The target is bis(5'-nucleosyl)-tetraphosphatase [asymmetrical] from Gammaproteobacteria.

Target sequence: MVLSAGVVVIRREGESCRFLLLRVFNYWDFPKGEVEPGEDPLVAARREVREETGIAELEFPWGEIFVETEPYGSSRRRKVARYYLAETAVREVELPVNPELGRPEHDEYRWASYEEARRLLGERVGKVLRWAAERSGCR

Starting binder sequence: DEEKEKEYKELIDRLKEYLKKRGSLSPKEKKEIKLILKHMNDNFPEFIAENPESQKIVKKARELV

Co-folded model of the target and the binder:
């Protein structure tokens, strides 16, 4: 079982919220990556957000709460994804070039509204979005 | 759904093209294969599990990287 750790990163816009999404091919997700051997999952989640988006300034006003997906992936490589919930005032996102690809690994980023995120995310990650909205009060 | 299946087939076709090139793959092409394999495992696990031809293609692609 492989554990990935990521963060639902929220940015306040007045009364509404924006959710940070990244796209690879035709699929959207929150920033996340695999937890390394011996690495604390929250440390991994922060690292992956920084590496994938350039954002290091995350606040956890709801505590270090998280949700985990049901196991997914092939029988050969089953995964669970843990998503923490954080807030940032940082707006600027930087998608780093992967030197082996000569381009960013992620094709696009978006600060999505709740309604937009609901339409872009698949079922597995859509459950994470709903959890995050319920816990944060963001719509 | 039909859009998900279409994307899956396109990714499988891309892997097949790489399999034809085996011994002439660049490091960039090998990294692209790794990215495709990860994406398929994360987002298409049921389709892989239900399709023996796709399982074979994926297995061969893993051996190239």

All structures and binding outcomes here are computed predictions, and none has been measured in an experiment.

Q: If E32F goes into the starting binder, is the complex with the target predicted to be more or less stable?

A: Less stable. The change replaces an acidic side chain in the binder's second helix with an aromatic ring. Neither version settles into a reliable position on the target, so no contact can explain the drop. The starting binder remains the baseline, the best design so far.

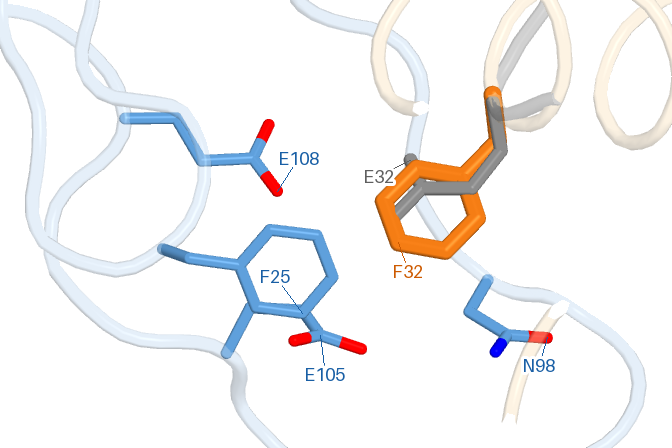
E32F near target F25, N98, E105 and E108, with the old binder overlaid on the new pose, the old side chain in gray, the new one in orange and target residues in blue. Here and below, any dashes link polar atoms that lie close in one sampled model; the text follows the consensus of the predictions, so the two can differ.

Q: If N41K is the only difference from the baseline, does predicted binding stay the same?

A: No, it decreases. A short, neutral amide in helix 2 becomes a long, positively charged side chain. The binder's placement is uncertain before and after, which leaves the cause open, and N41 stays.

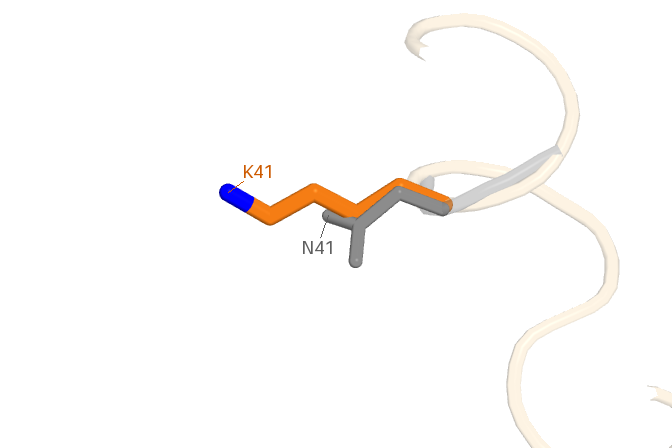
N41K, with the old binder overlaid on the new pose and no target residue close enough to draw.

Q: Should the K28M variant be expected to bind worse than the baseline?

A: No, about the same. Methionine keeps a long, flexible side chain at this helix 2 position but removes the charge. The model still cannot place the binder with confidence, and the change is not carried forward.

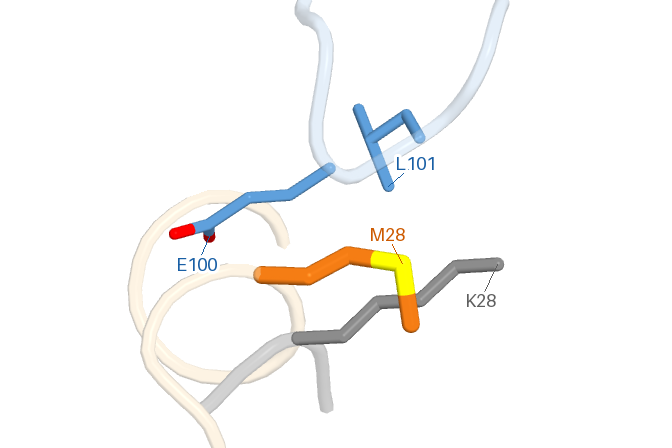
K28M with target E100 and L101.

Q: How does N41H change predicted affinity for the target?

A: It probably lowers it. Histidine can form hydrogen bonds, as asparagine can, but does so from a bulkier ring. With no dependable pose for either version, there is no telling whether that bulk is responsible. The baseline is unchanged.

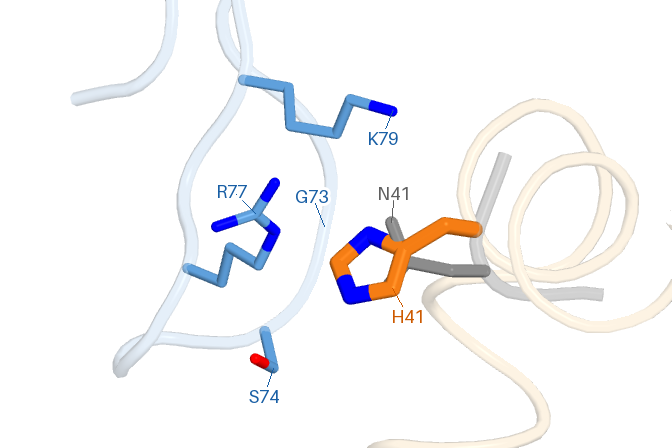
N41H with target G73, S74, R77 and K79.

Q: Should the combination of N41Q and N43H be avoided?

A: Yes, predicted binding drops. In helix 2, one amide grows by a carbon and another gives way to an imidazole ring. The changes arrive together and the binder's position remains unresolved, so neither can be singled out. Both are discarded.

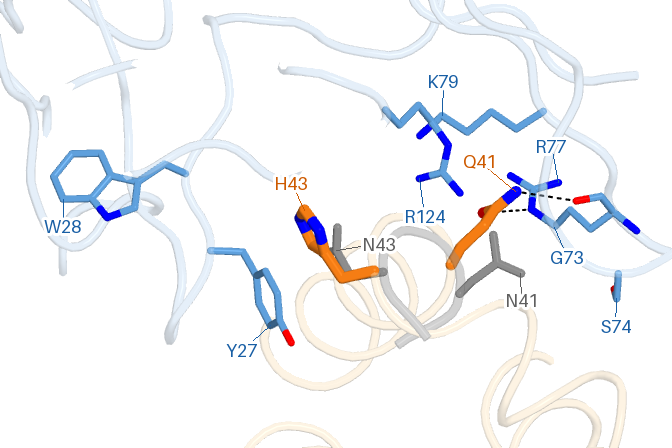
N41Q and N43H with target Y27, W28, G73, S74, R77, K79 and R124.

Q: With L11M in the binder, is the modelled complex more or less stable?

A: Less stable. This helix 1 position stays hydrophobic, trading a branched side chain for a more flexible, unbranched one. There are no trustworthy contacts to compare, and L11 is retained.

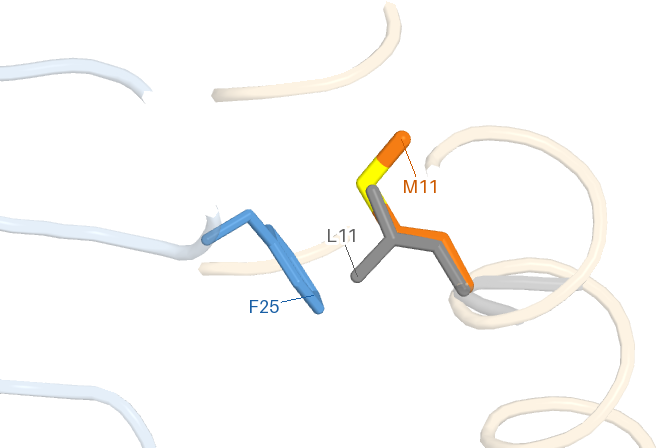
L11M near target F25, with the old binder overlaid on the new pose.

Q: If P45L alone separates a variant from the baseline, does computed binding remain the same?

A: No, it decreases. Leucine frees the helix 2 backbone from proline's ring and adds a larger hydrophobic side chain. Neither design docks convincingly, so the structures offer no explanation. The change is set aside.

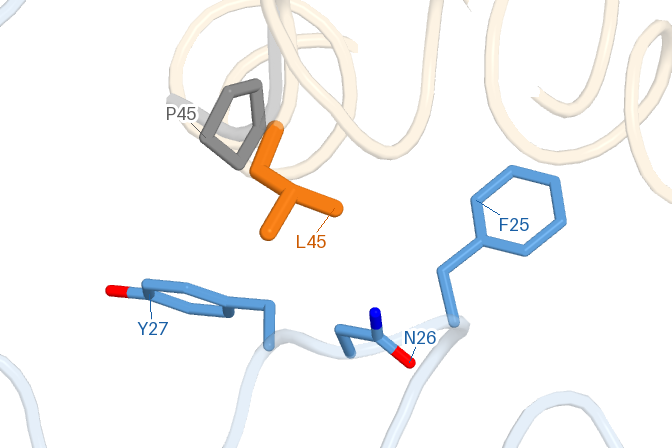
P45L near target F25, N26 and Y27, with the old binder overlaid on the new pose.

Q: Is the L35K variant predicted to bind the target worse than the baseline?

A: Yes, worse. A hydrophobic side chain in helix 2 becomes a charged one, which is generally harder to bury. That could matter here, but without a reliable pose it is only a guess. L35 stays.

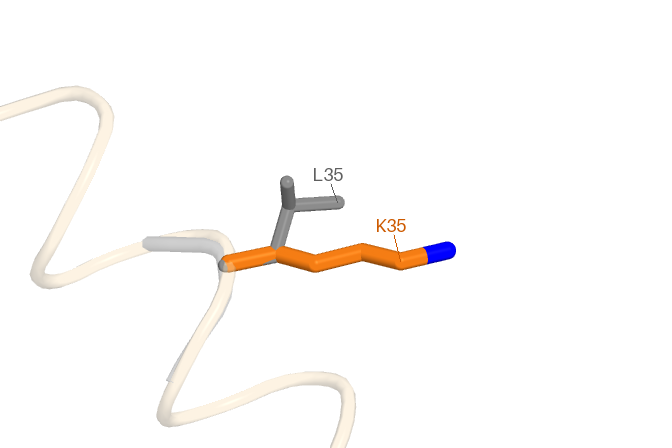
L35K, with the old binder overlaid on the new pose and no target residue near enough to show.

Q: What does R14N do to predicted affinity?

A: It probably lowers it. Helix 1 loses a long, positive side chain for a short amide that is less inclined to form a helix. The docking is too uncertain to connect the loss to any target residue, and R14 is kept.

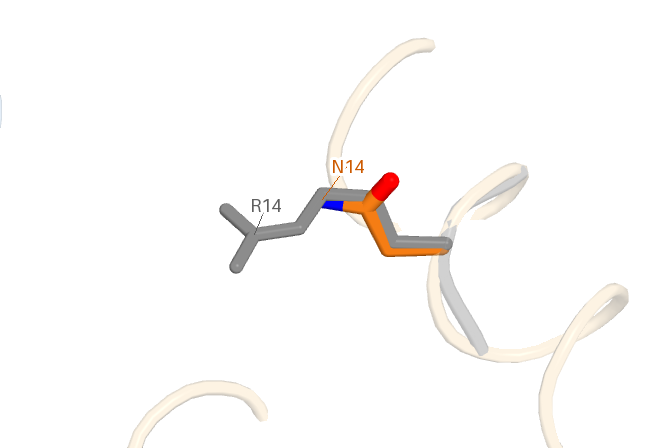
R14N, with the old binder overlaid on the new pose and no target residue within drawing range.

Q: Should E7I together with R62A be avoided?

A: Yes, modelled binding drops. The pair removes a negative charge from helix 1 and a positive charge from helix 3, leaving nonpolar side chains in both places. No clear interface emerges, and the trial cannot separate their effects. Neither is adopted.

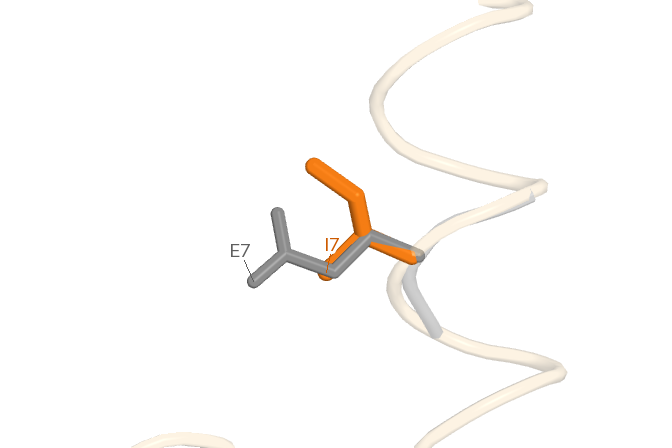
E7I, with the old binder overlaid on the new pose and no target residue close enough to draw.

Q: If E32I and N41V both go into the binder, is the complex predicted to be more or less stable?

A: Less stable. Two polar residues in helix 2 become hydrophobic ones that branch next to the backbone, a shape helices tend to disfavor. The pose is still unreliable, so the loss cannot be traced to a contact or to either change alone. The baseline stands.

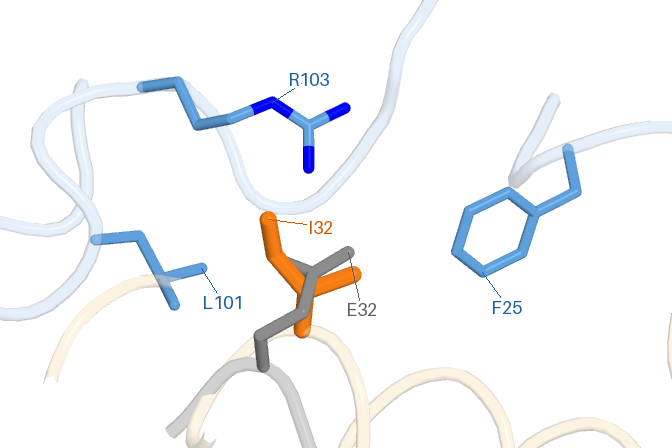
E32I with target F25, L101 and R103.

Q: With D42T as the only difference, does predicted binding hold at the baseline level?

A: No, it decreases. Threonine is similar in size to aspartate but removes a negative charge from helix 2. Whether that charge has a partner is unclear, since neither design is placed with confidence. D42 stays.

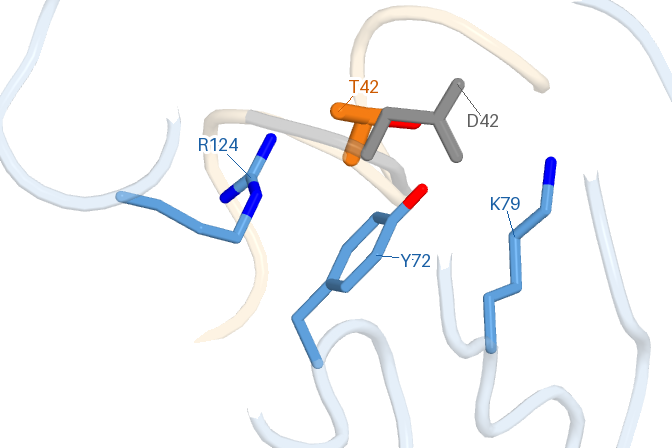
D42T with target Y72, K79 and R124.

Q: Should the K28V variant be expected to bind worse than the baseline?

A: No, about the same. Valine is short and branched, yet it fares much as lysine and methionine do. This suggests that position 28 is tolerant, at least while the binder lacks a settled pose. K28 remains.

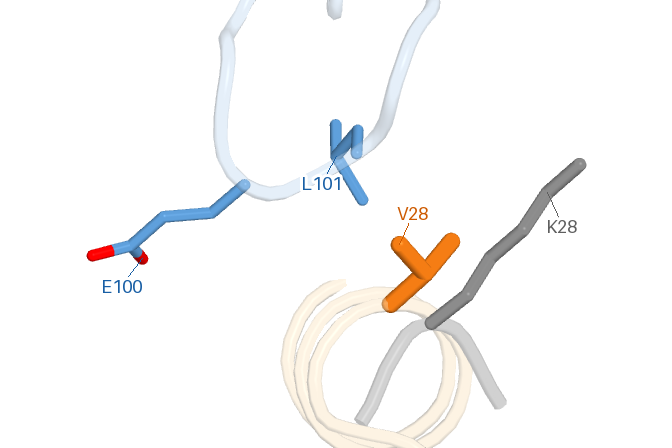
K28V with target E100 and L101.

Q: How does L35F affect predicted affinity for the target?

A: It probably lowers it. Phenylalanine keeps this helix 2 position hydrophobic but is larger and flatter. Since lysine also loses here, leucine's size and nonpolar character may both matter, though there are no firm contacts to confirm it. The change is dropped.

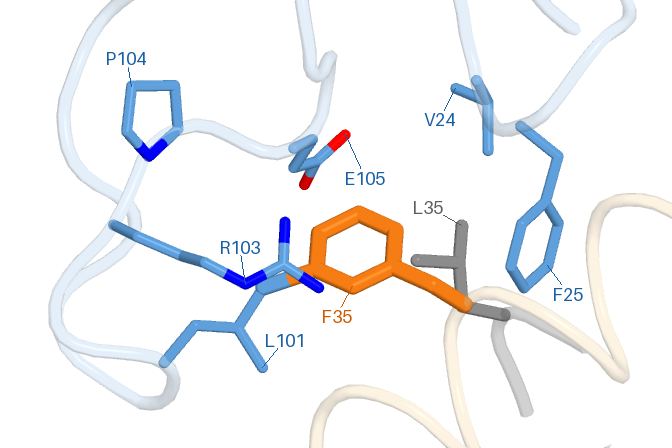
L35F with target V24, F25, L101, R103, P104 and E105.

Q: Should N43Y be avoided?

A: No, it boosts predicted binding. With asparagine at this helix 2 position the binder has no reliable placement. With tyrosine it has one, and the new ring rests against Y27, on a strand of the target.

A broad aromatic side chain offers more surface to another ring than a small amide does, so it plausibly helps anchor the binder. Histidine appears here only alongside N41Q, so that earlier loss does not show whether a smaller ring could serve. N43Y is carried into the new baseline.

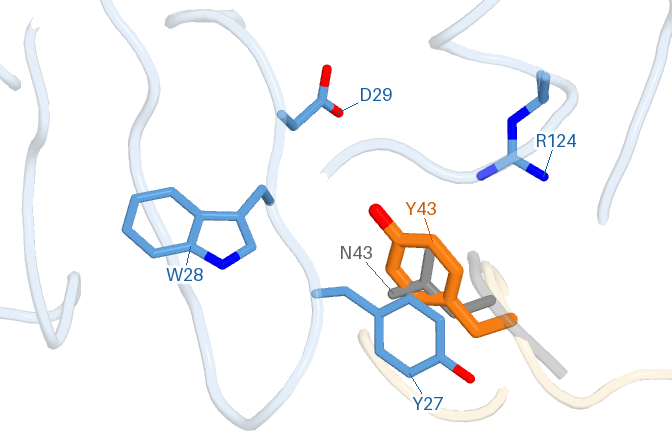
N43Y with target Y27, W28, D29 and R124.

Q: If P45A goes into the binder, is the modelled complex more or less stable?

A: More stable. Binder P45 lies against the target loop residues G73 and S74, and alanine keeps that packing. Elsewhere, binder L11 comes into contact with target F25, while binder E7 loses a hydrogen bond to target Y27.

The local partners are the same, so they do not explain the gain by themselves. Alanine may suit helix 2 better than proline while staying small enough to sit against the loop. A need for small size would also fit the loss with leucine, although that trial uses a baseline without a settled pose. P45A joins N43Y in the baseline.

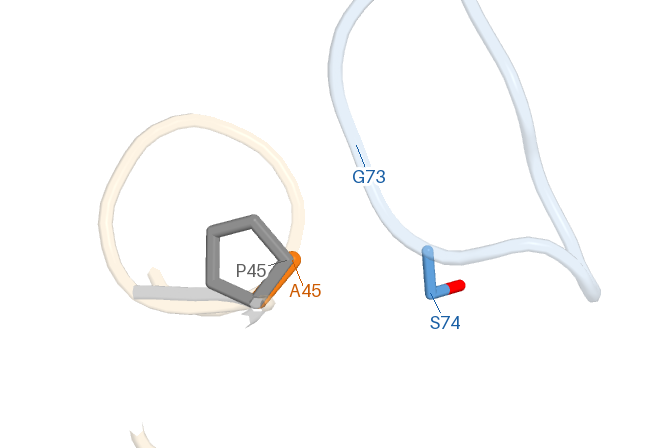
P45A with target G73 and S74.

Q: If I36P and N41H are the only differences from the baseline, does predicted binding remain the same?

A: No, it decreases sharply. In the baseline, binder I36 only grazes target F25, while binder N41 hydrogen-bonds to target S74 and to the backbone of S74 and R77. After the changes, the model can no longer place the binder reliably.

Either change could do harm. Proline within helix 2 lacks the backbone NH that a helix relies on, and histidine may not reproduce asparagine's hydrogen bonds to the loop. N41H alone also loses on the starting binder, but this trial cannot apportion the damage. Both changes are rejected.

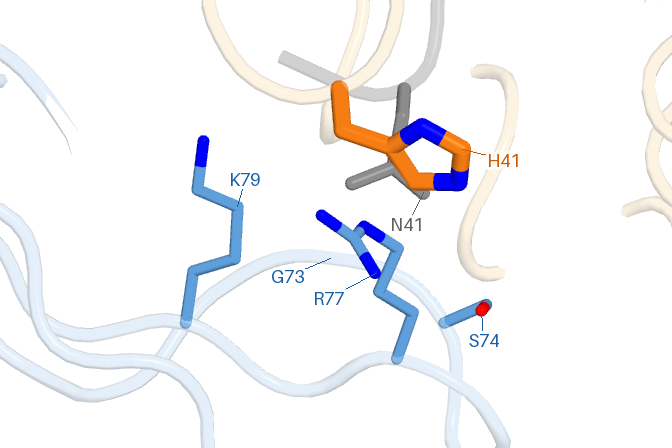
N41H with target G73, S74, R77 and K79.

Q: Should the variant with E7N and F44H be expected to bind worse than the baseline?

A: No, it is predicted to bind far better. In helix 1, binder E7 hydrogen-bonds to the backbone of target N26 and packs against N26 and Y27. N7 keeps that packing and hydrogen-bonds to N26 itself. In helix 2, binder F44 lies against target Y27, whereas H44 forms a hydrogen bond with it.

Other contacts shift too. Binder E10 gains a hydrogen bond to target N26, binder L11 reaches target Y27, and binder R14 settles against target F25. Binder K31 loses its salt bridge with target E105, and binder L35 loses contact with target L101.

The gain plausibly comes from a closer fit around target F25, N26 and Y27, where neutral polar side chains can meet an amide and a tyrosine. Neither change is tested alone, so the credit belongs to the pair, and both are kept.

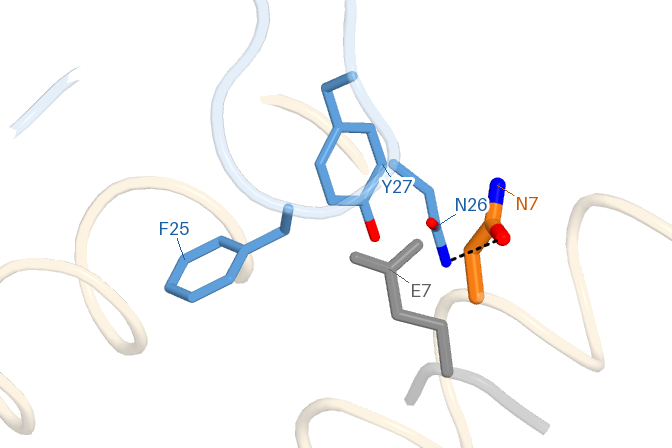
E7N with target F25, N26 and Y27.

Q: Which design is best overall?

A: The one carrying E7N, N43Y, F44H and P45A. It is predicted to bind far better than the starting binder, and its interface is modelled with confidence.

Final binder sequence: DEEKEKNYKELIDRLKEYLKKRGSLSPKEKKEIKLILKHMNDYHAEFIAENPESQKIVKKARELV

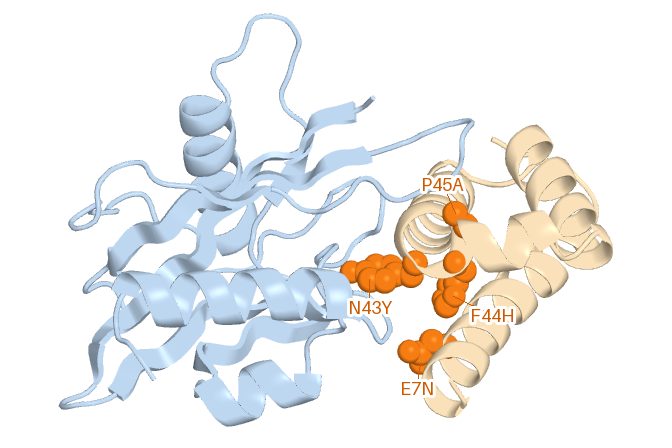
The whole final complex, with the target in pale blue, the binder in pale orange and the side chains that differ from the start as orange spheres.

Q: What does this target want from a binder?

A: The predictions favor a binder that surrounds the target's V24 to Y27 stretch with a mixture of packing and hydrogen bonds. Binder L11, R14, L35, I36 and H39 cover target F25, with L35 and H39 also touching V24. Target Y27 is met by an aromatic ring at binder position 43, packing from N7, L11 and H39, and a hydrogen bond from H44. Binder N7 and E10 supply polar partners for target N26.

At the target loop around S74, the predictions favor asparagine at binder position 41 for hydrogen bonds and a small residue, alanine, at 45. Acidic side chains suit binder positions 42 and 32, which form salt bridges with target K79 and R103. Binder K28, K31 and E32 also lie against target L101, though position 28 appears tolerant in the starting binder. Binder K38 and R62 sit near like charges, target K79 and R76, and neither is changed alone in any trial.

The predictions argue against lysine or histidine at 41, lysine or phenylalanine at 35, and leucine at 45, as well as E32F, D42T, L11M and R14N. Those losses come from designs without a reliable pose, so the final contacts suggest reasons for them without establishing any. The clearest thing to avoid is I36P combined with N41H, which costs the binder its predicted position on the target.